Design review: a minibinder against a Nostocales BLUF domain-containing protein

The target was a BLUF domain-containing protein from Nostocales, or possibly one domain of it.

Target sequence: MVKPSQLRLRERNIVFYKASVLLALGDRRSLQDAEMKLVRFFTHKLAERSVSTLFFENRLAVTFDNWSLYIYLNSEPEVLKESQEIASTFAHNHPDRAVIATCKSRFEISSDSDPSMAHFNDYILVVEQLSELPGAFVFEHATQEFM

The site ran from a helical surface with exposed hydrophobic side chains across neighbouring strands and loops, with glutamates scattered throughout. The binder had 64 residues and met it with two helices and a long connecting loop.

Starting binder: MKEKILDKIVKILFIILEKIPGEYVKPLFFKSFKAGPDEPPKFPLSHYAFKLLFKIIRFLRRIL

The predicted pose of the binder on its target:
Amino acid sequence: MVKPSQLRLRERNIVFYKASVLLALGDRRSLQDAEMKLVRFFTHKLAERSVSTLFFENRLAVTFDNWSLYIYLNSEPEVLKESQEIASTFAHNHPDRAVIATCKSRFEISSDSDPSMAHFNDYILVVEQLSELPGAFVFEHATQEFM
Amino acid sequence: MKEKILDKIVKILFIILEKIPGEYVKPLFFKSFKAGPDEPPKFPLSHYAFKLLFKIIRFLRRIL
């Protein structure tokens, strides 16, 4: 049993994953597109992962054994300016820098805490699958690199 | 089976990499970001250790 002081230390050592999926085709993209892509992929891997999806509060929750990633579709006006900043700062040598700079919407990924990094592979799988969507450019926040 | 192997490898690499000294570089943060908390993520790994882990696991995923 974890003592209160040890639980508090584990909570202070918080790891949670964040990524932005910049969408060049954003006026044609929905959270249902993301759900369908992920469900199709994880259905083929049923023996290894227990995965479920749920929509709530304008977010898609993707759950792996009581740990979740959350995906939000952001189309606020500020997204375009932020896409331009990301492109100029982090995509200098990216072949699609000009397209990245035009993205007016994005999926935003965040997660529950994962201090042991037990779900790091689940995170990688999700961002890799979303990167396969046409017009999608995944920017991983901690590495500050495009996938 | 492949995913369980990769999970074990992440656990081993995390133990090794968290011992590498280095600074945590504050990731890019947008006030308009709505998917999670407003505060930037906090990692037990240095910036470069996390990048290395990310690259190693993606590489292994391609060959396993």

Binder helix 1 lay by target Glu48, Arg49 and Phe120. The loop reached across target Ile86, Glu108 and His141, and helix 2 covered target Phe120, Ile124 and Thr143. All structures and outcomes were computed, not measured, with each effect derived by comparing predicted interfaces. Every variant was made from, and judged against, the best design so far, called the incumbent.

For the M1S, P40D, K42Y and I57F variant, the interface was predicted to bind better, and all four edits were carried forward. In helix 2, Phe57 kept isoleucine's contacts with target Phe120 and Ile124 and added Asn121, plausibly filling that surface more fully. Ser1 hydrogen-bonded to target Glu48, as the methionine backbone had. In the loop, Asp40 gave up a marginal contact and Tyr42 only grazed the target. No single edit could be credited.

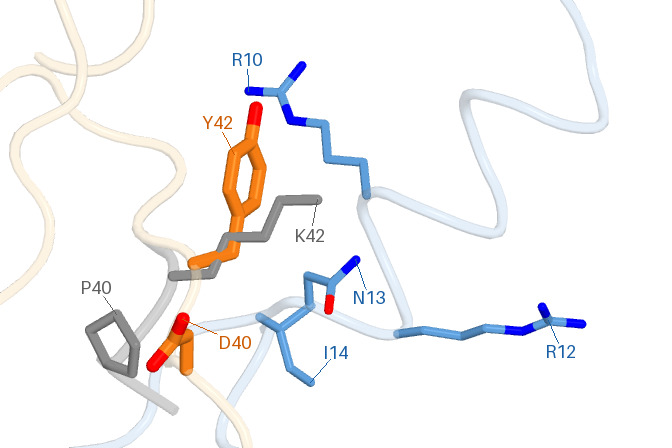
K42Y and P40D near target Arg10, Arg12, Asn13 and Ile14, with old side chains gray, new ones orange and target residues blue. Throughout, dashed lines are the polar contacts of just the one model drawn; the text counts only contacts that most of the models share.

With L6G, K26T, A35T and F43L, predicted affinity went sharply down. The backbone of loop residue Ala35 had hydrogen-bonded to target Arg59, Glu108 and Ser110; threonine bonded only to Ser110, suggesting that a branched side chain fitted poorly against these strands. Leu43 loosened phenylalanine's contact with target Val15 and Ala142. Binder positions 6 and 26 had been peripheral, although glycine may have destabilized helix 1.

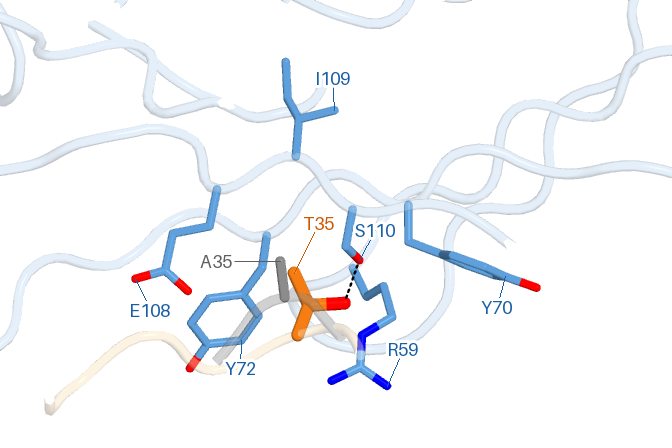
A35T among target Arg59, Tyr72, Glu108 and Ser110.

In terms of predicted binding, K4R, V10I, L28K and R61P made the binder far inferior to the incumbent. Lysine at loop position 28 abandoned target Phe90 and Phe139, an aromatic patch ill suited to a charge. Pro61 lost arginine's hydrogen bond to target Asn121 and its contact with Leu125, and may have distorted the end of helix 2. Ile10 slipped off target Phe120, while position 4 had little contact to lose.

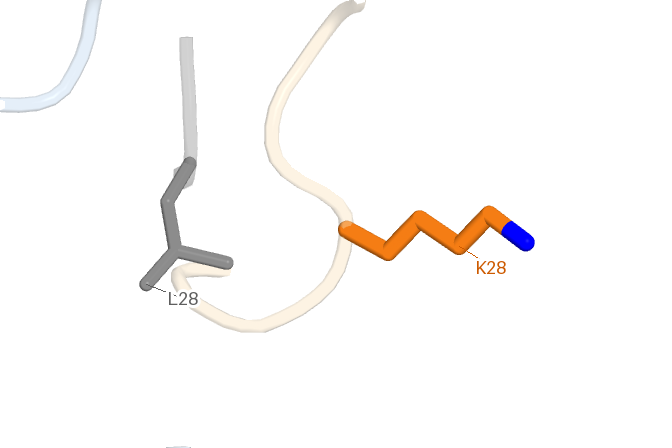
L28K, with the old binder laid onto the new pose.

When K4E, F30L, K51S and K55A were made, binding was expected to be poorer. Ser51 in helix 2 lost lysine's salt bridge to target Glu145 and most of its contact with Thr143. Binder positions 4 and 55 lost faint contacts with target Glu48 and Glu145, so three edits removed positive charge near acidic residues. In the loop, Leu30 still rested against target Glu82 and Ile86.

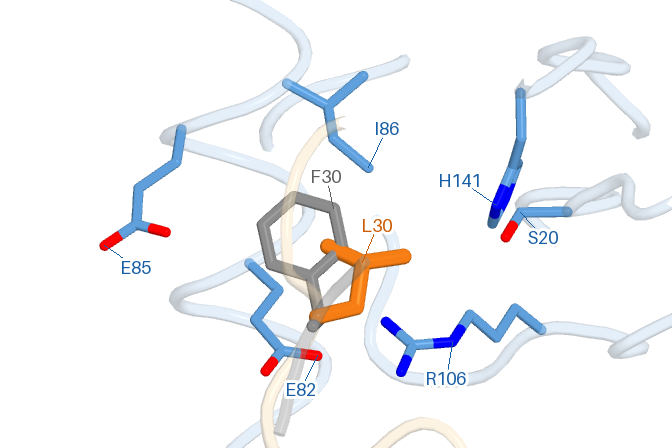
F30L beside target Glu82, Ile86, Arg106 and His141.

After F30L alone, the binder showed parity in predicted affinity with the incumbent, and Phe30 stayed. Leucine covered the same target residues, Glu82 and Ile86, so an aromatic ring appeared unnecessary there. This pointed to the lysine edits as the source of the previous loss, without separating them.

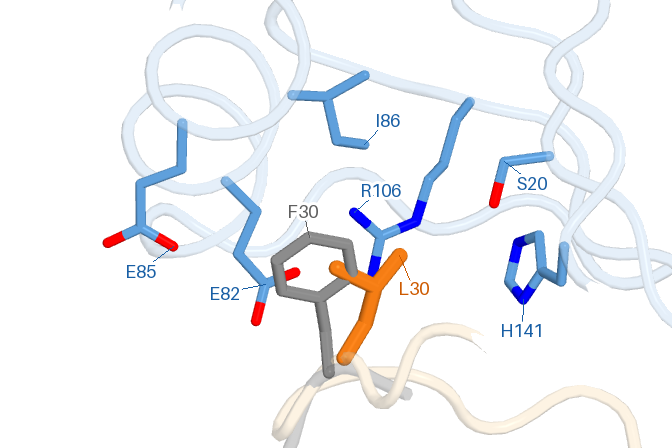
F30L with target Ser20, Glu82, Glu85 and Ile86.

For the P41V, K51Y, K55R and F57Y variant, the interface was modelled as binding far worse. Tyr51 traded a salt bridge to target Glu145 for a hydrogen bond, but Arg55 took up the bridge. Tyr57 kept its packing and gained a hydrogen bond to target Asn121, while loop residue 41 stayed on target Phe16 and exchanged Lys18 for Val15. These contacts did not explain so large a loss.

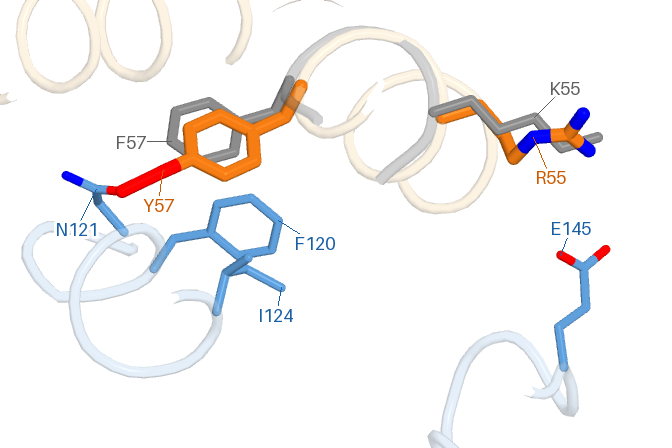
F57Y and K55R with target Phe120, Asn121, Ile124 and Glu145.

With V10F, K11Q, F33Q and K34Y, computed affinity fell steeply. Loop residue Phe33 had lain against target Lys18, Glu108 and His141. Its neighbour Lys34 had paired with target Glu76 while its backbone bonded to Arg59 and Glu108. The replacements hardly reached the target, suggesting that this stretch had come loose. In helix 1, Phe10 added target Met117 and Gln11 lost target Ala118.

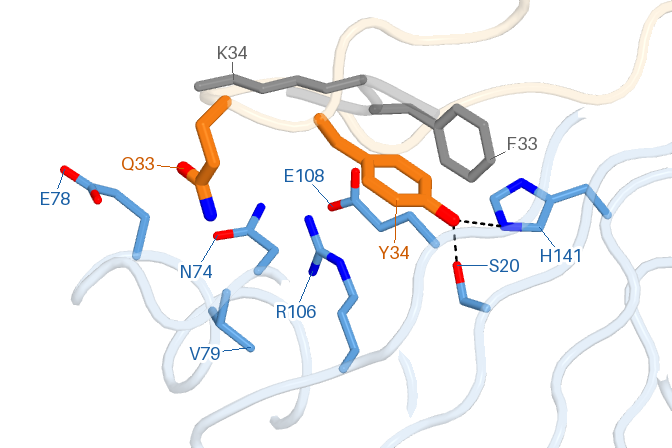
F33Q and K34Y near target Asn74, Arg106, Glu108 and His141, with the old binder laid onto the new pose.

As for predicted binding, F50Y left the binder on par with the incumbent and was not kept. This helix 2 position had touched target Ala142, and tyrosine also reached Phe120 and Thr143. There seemed to be room for the hydroxyl, but the wider contact brought no evident benefit.

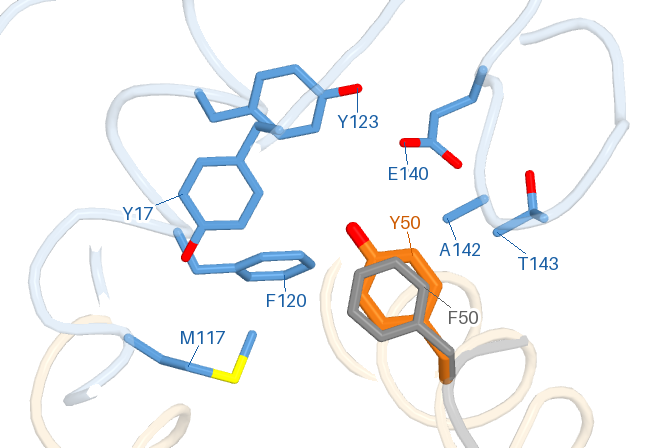
F50Y among target Tyr17, Phe120, Ala142 and Thr143.

When Y42F was made, binding was expected to be comparable, and Tyr42 stayed. Either ring at this loop position only brushed target Ile14 and Val15, consistent with the hydroxyl contributing little.

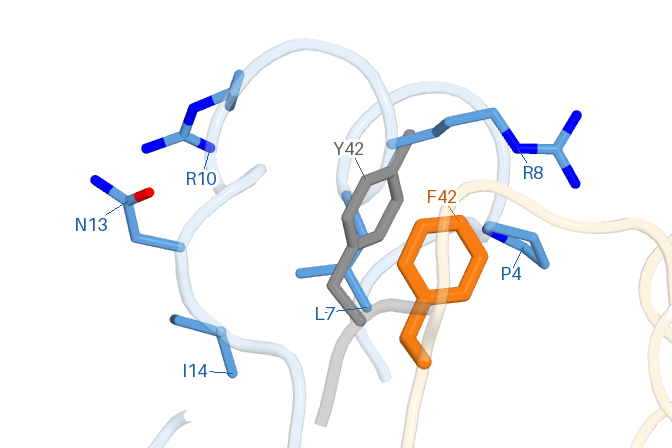
Y42F near target Arg10, Asn13 and Ile14.

After R61Y, the binder showed a large loss in predicted affinity relative to the incumbent. Tyrosine kept contact with target Leu125 and reached target Phe41, but lacked arginine's hydrogen bond to Asn121. Binder Glu3 and Asp7 also lost contacts, including the Asp7 salt bridge to target Arg49. Arginine may therefore have helped seat both helices.

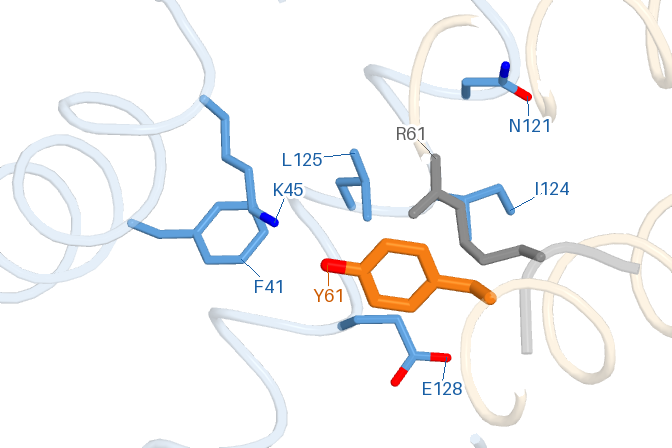
R61Y with target Phe41, Asn121, Leu125 and Glu128.

For the E3I variant, the interface was predicted to bind far worse. At the start of helix 1, isoleucine kept glutamate's contacts with target Leu46 and Glu48 and added Leu125, but its side chain could not hydrogen-bond to Asn121. Binder Arg61 lost its bond to that residue too. Extra hydrophobic contact apparently could not replace this polar network.

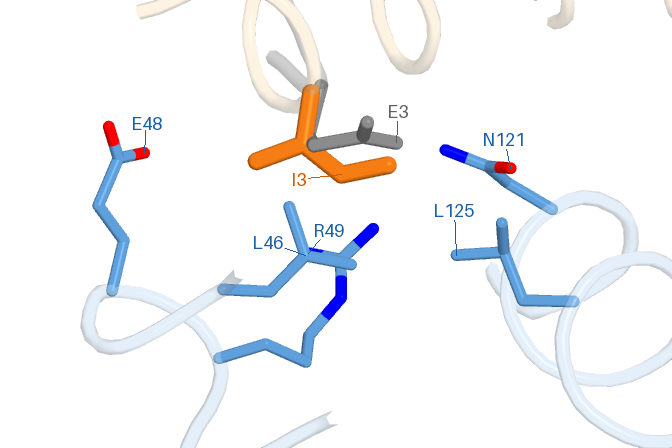
E3I among target Leu46, Glu48, Asn121 and Leu125.

With R61E, predicted affinity dropped sharply. The charge reversal removed the contacts with target Asn121 and Leu125 and put a carboxylate near target Glu128, where repulsion was likely. Binder Ser1 and Glu3 also lost contacts. Since neutral tyrosine had fared badly too, losing arginine probably mattered beyond any repulsion.

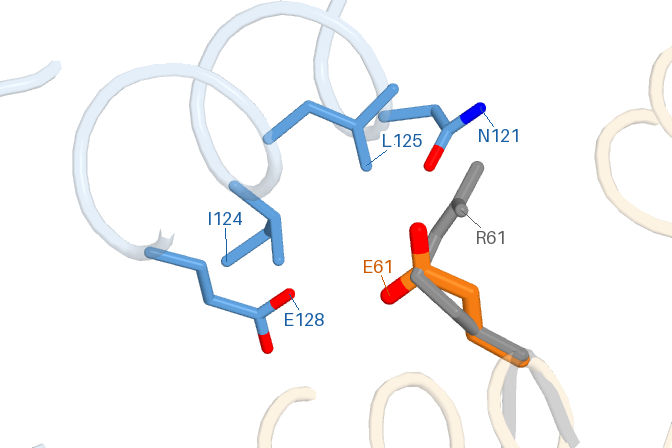
R61E with target Asn121, Ile124, Leu125 and Glu128.

In terms of predicted binding, L28Y made the binder superior to the incumbent, and the edit was carried forward. Tyrosine retained leucine's contacts with target Phe90 and Phe139 and extended over Ile86, His141 and Gln144, with a hydrogen bond between its main chain and that of His141. Further along the binder loop, the backbones of Lys31 and Ser32 gained bonds to target Glu82. The larger ring plausibly suited an aromatic patch with a polar rim.

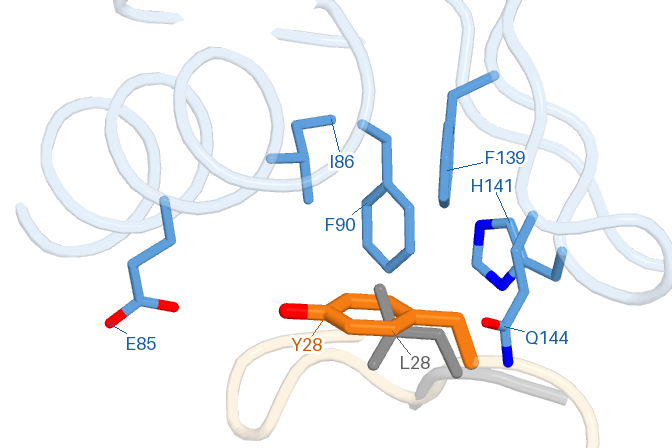
L28Y against target Ile86, Phe90, Phe139, His141 and Gln144.

When K2G, E3D, F43V and K51R were made, binding was expected to be far poorer. The shorter Asp3 kept the bond to target Asn121 and paired with Lys45, but left Leu46 and Glu48. Val43 lost phenylalanine's packing against target Val15, Tyr17 and Ala142. Arg51 preserved the bridge to target Glu145, and position 2 made no lasting contact either way, leaving the shortened side chains at 3 and 43 as the likelier causes.

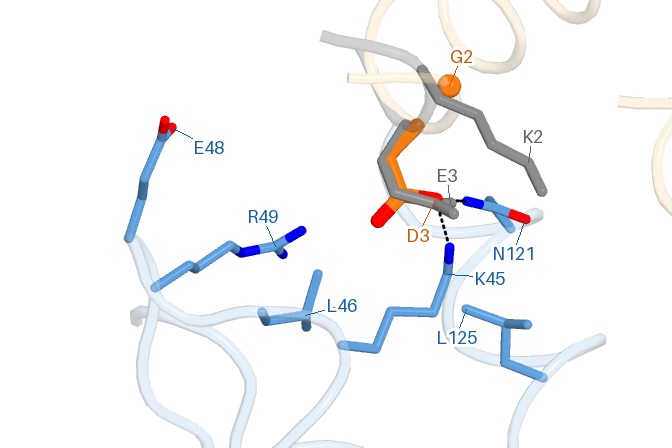
E3D and K2G near target Lys45, Leu46, Glu48 and Asn121.

After F43I, the binder matched the incumbent in computed affinity, and Phe43 stayed. Isoleucine only skimmed target Val15, Phe16 and Ala142, so close aromatic packing here appeared dispensable. That weakened the case for blaming position 43 in the variants carrying leucine or valine.

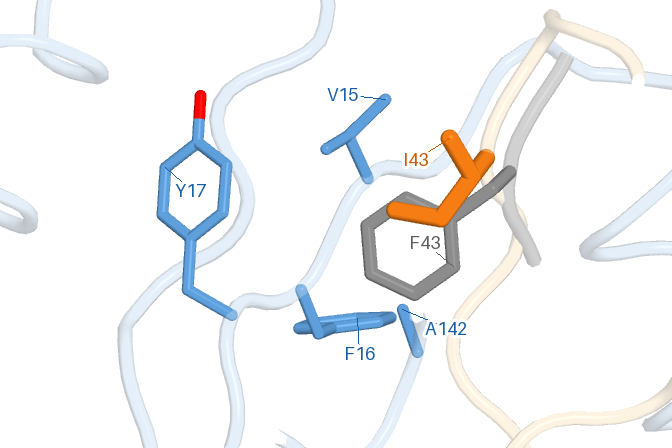
F43I beside target Val15, Phe16, Tyr17 and Ala142.

For the L6F, F14I, Y28K and K55A variant, the interface was predicted to bind worse. Lys28 lost all of tyrosine's contacts around target Phe90, Phe139 and His141, and Ala55 gave up a salt bridge to target Glu145. Either could have contributed. The helix 1 edits changed little, with position 6 still grazing target Asn121 and position 14 still on target Met117.

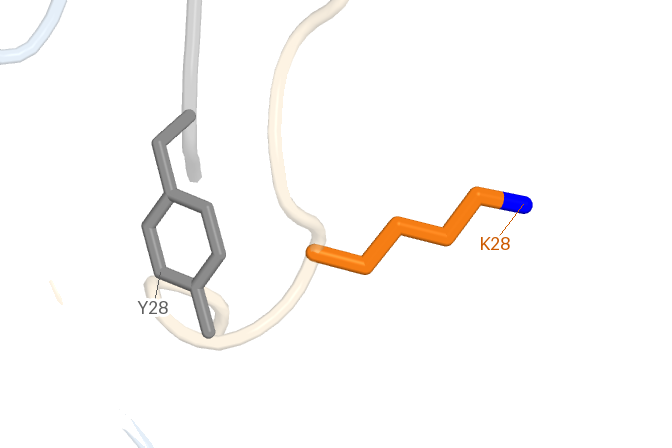
Y28K, with the old binder superimposed on the new pose.

With F54W, modelled affinity went down. In the middle of helix 2, tryptophan kept phenylalanine's contacts with target Phe120, Tyr123, Ile124, Glu140 and Thr143 and added Met147. However, binder His47 lost its hydrogen bond to the backbone of target Ala142 and its contact with Thr143, and binder Pro27 left Ala142. The bulkier ring may have pushed these parts of the interface apart.

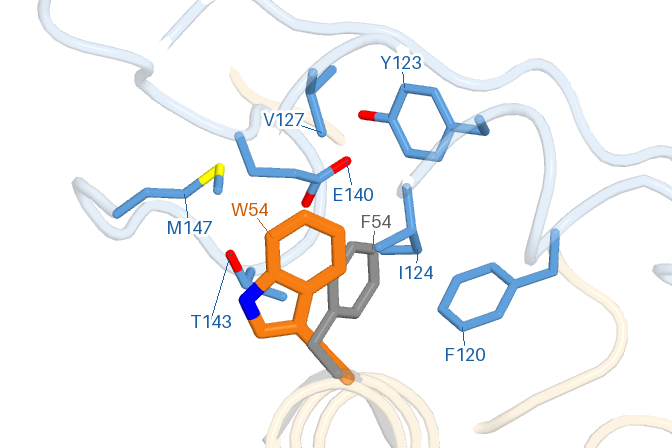
F54W among target Phe120, Tyr123, Ile124, Thr143 and Met147.

For predicted binding, K11S, K34R, L53V and R58G left the binder far inferior to the incumbent. Arg34 reproduced lysine's contacts, Val53 stayed on target Phe120, and position 11 had been marginal. Gly58 lost arginine's salt bridge to target Glu128 and its contact with Met147, and may also have weakened helix 2. It was the likeliest cause, though it was not tested alone.

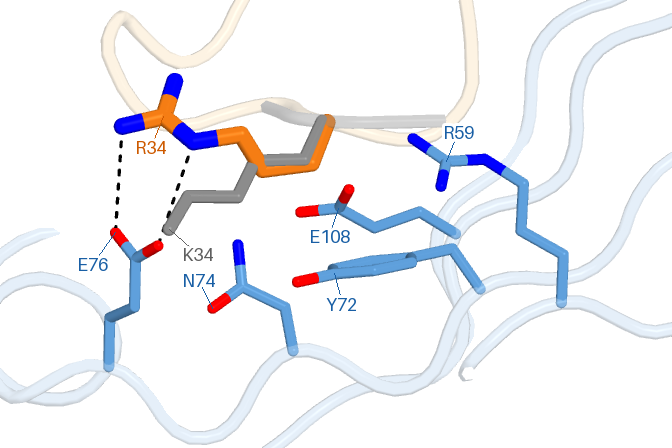
K34R with target Arg59, Tyr72, Glu76 and Glu108.

The best design overall carried M1S, L28Y, P40D, K42Y and I57F. It was predicted to bind far better than the start, with a confidently modelled interface.

Final binder: SKEKILDKIVKILFIILEKIPGEYVKPYFFKSFKAGPDEDPYFPLSHYAFKLLFKIFRFLRRIL

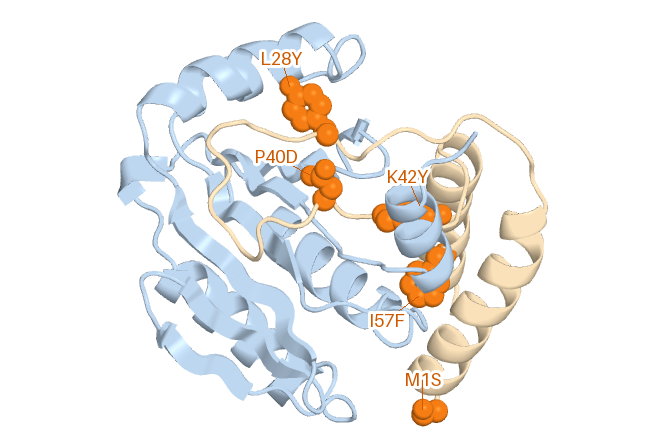
The final complex, with the target pale blue, the binder pale orange and side chains that differ from the start as orange spheres.

The predictions favored aromatic side chains sized to two hydrophobic patches. Tyrosine was the best residue tried at binder position 28, against target Phe90 and Phe139. Over target Phe120 and Ile124, phenylalanine did better than tryptophan at binder position 54, while Phe57 had support only as part of a group. The clearest polar preferences were binder Glu3 and Arg61, both bonded to target Asn121. Combined edits suggested, less firmly, keeping the binder's Phe33, a basic residue at 34 and a small one at 35 against the target strands, along with positive charges at 51, 55 and 58 facing target Glu145 and Glu128.

Binder positions 30, 42, 43 and 50 each tolerated another hydrophobic or aromatic residue without predicted gain. The predictions disfavored isoleucine at 3, glutamate or tyrosine at 61, and variants carrying lysine at 28 or putting glycine or proline into the helices. They also argued against adding packing at the cost of existing hydrogen bonds.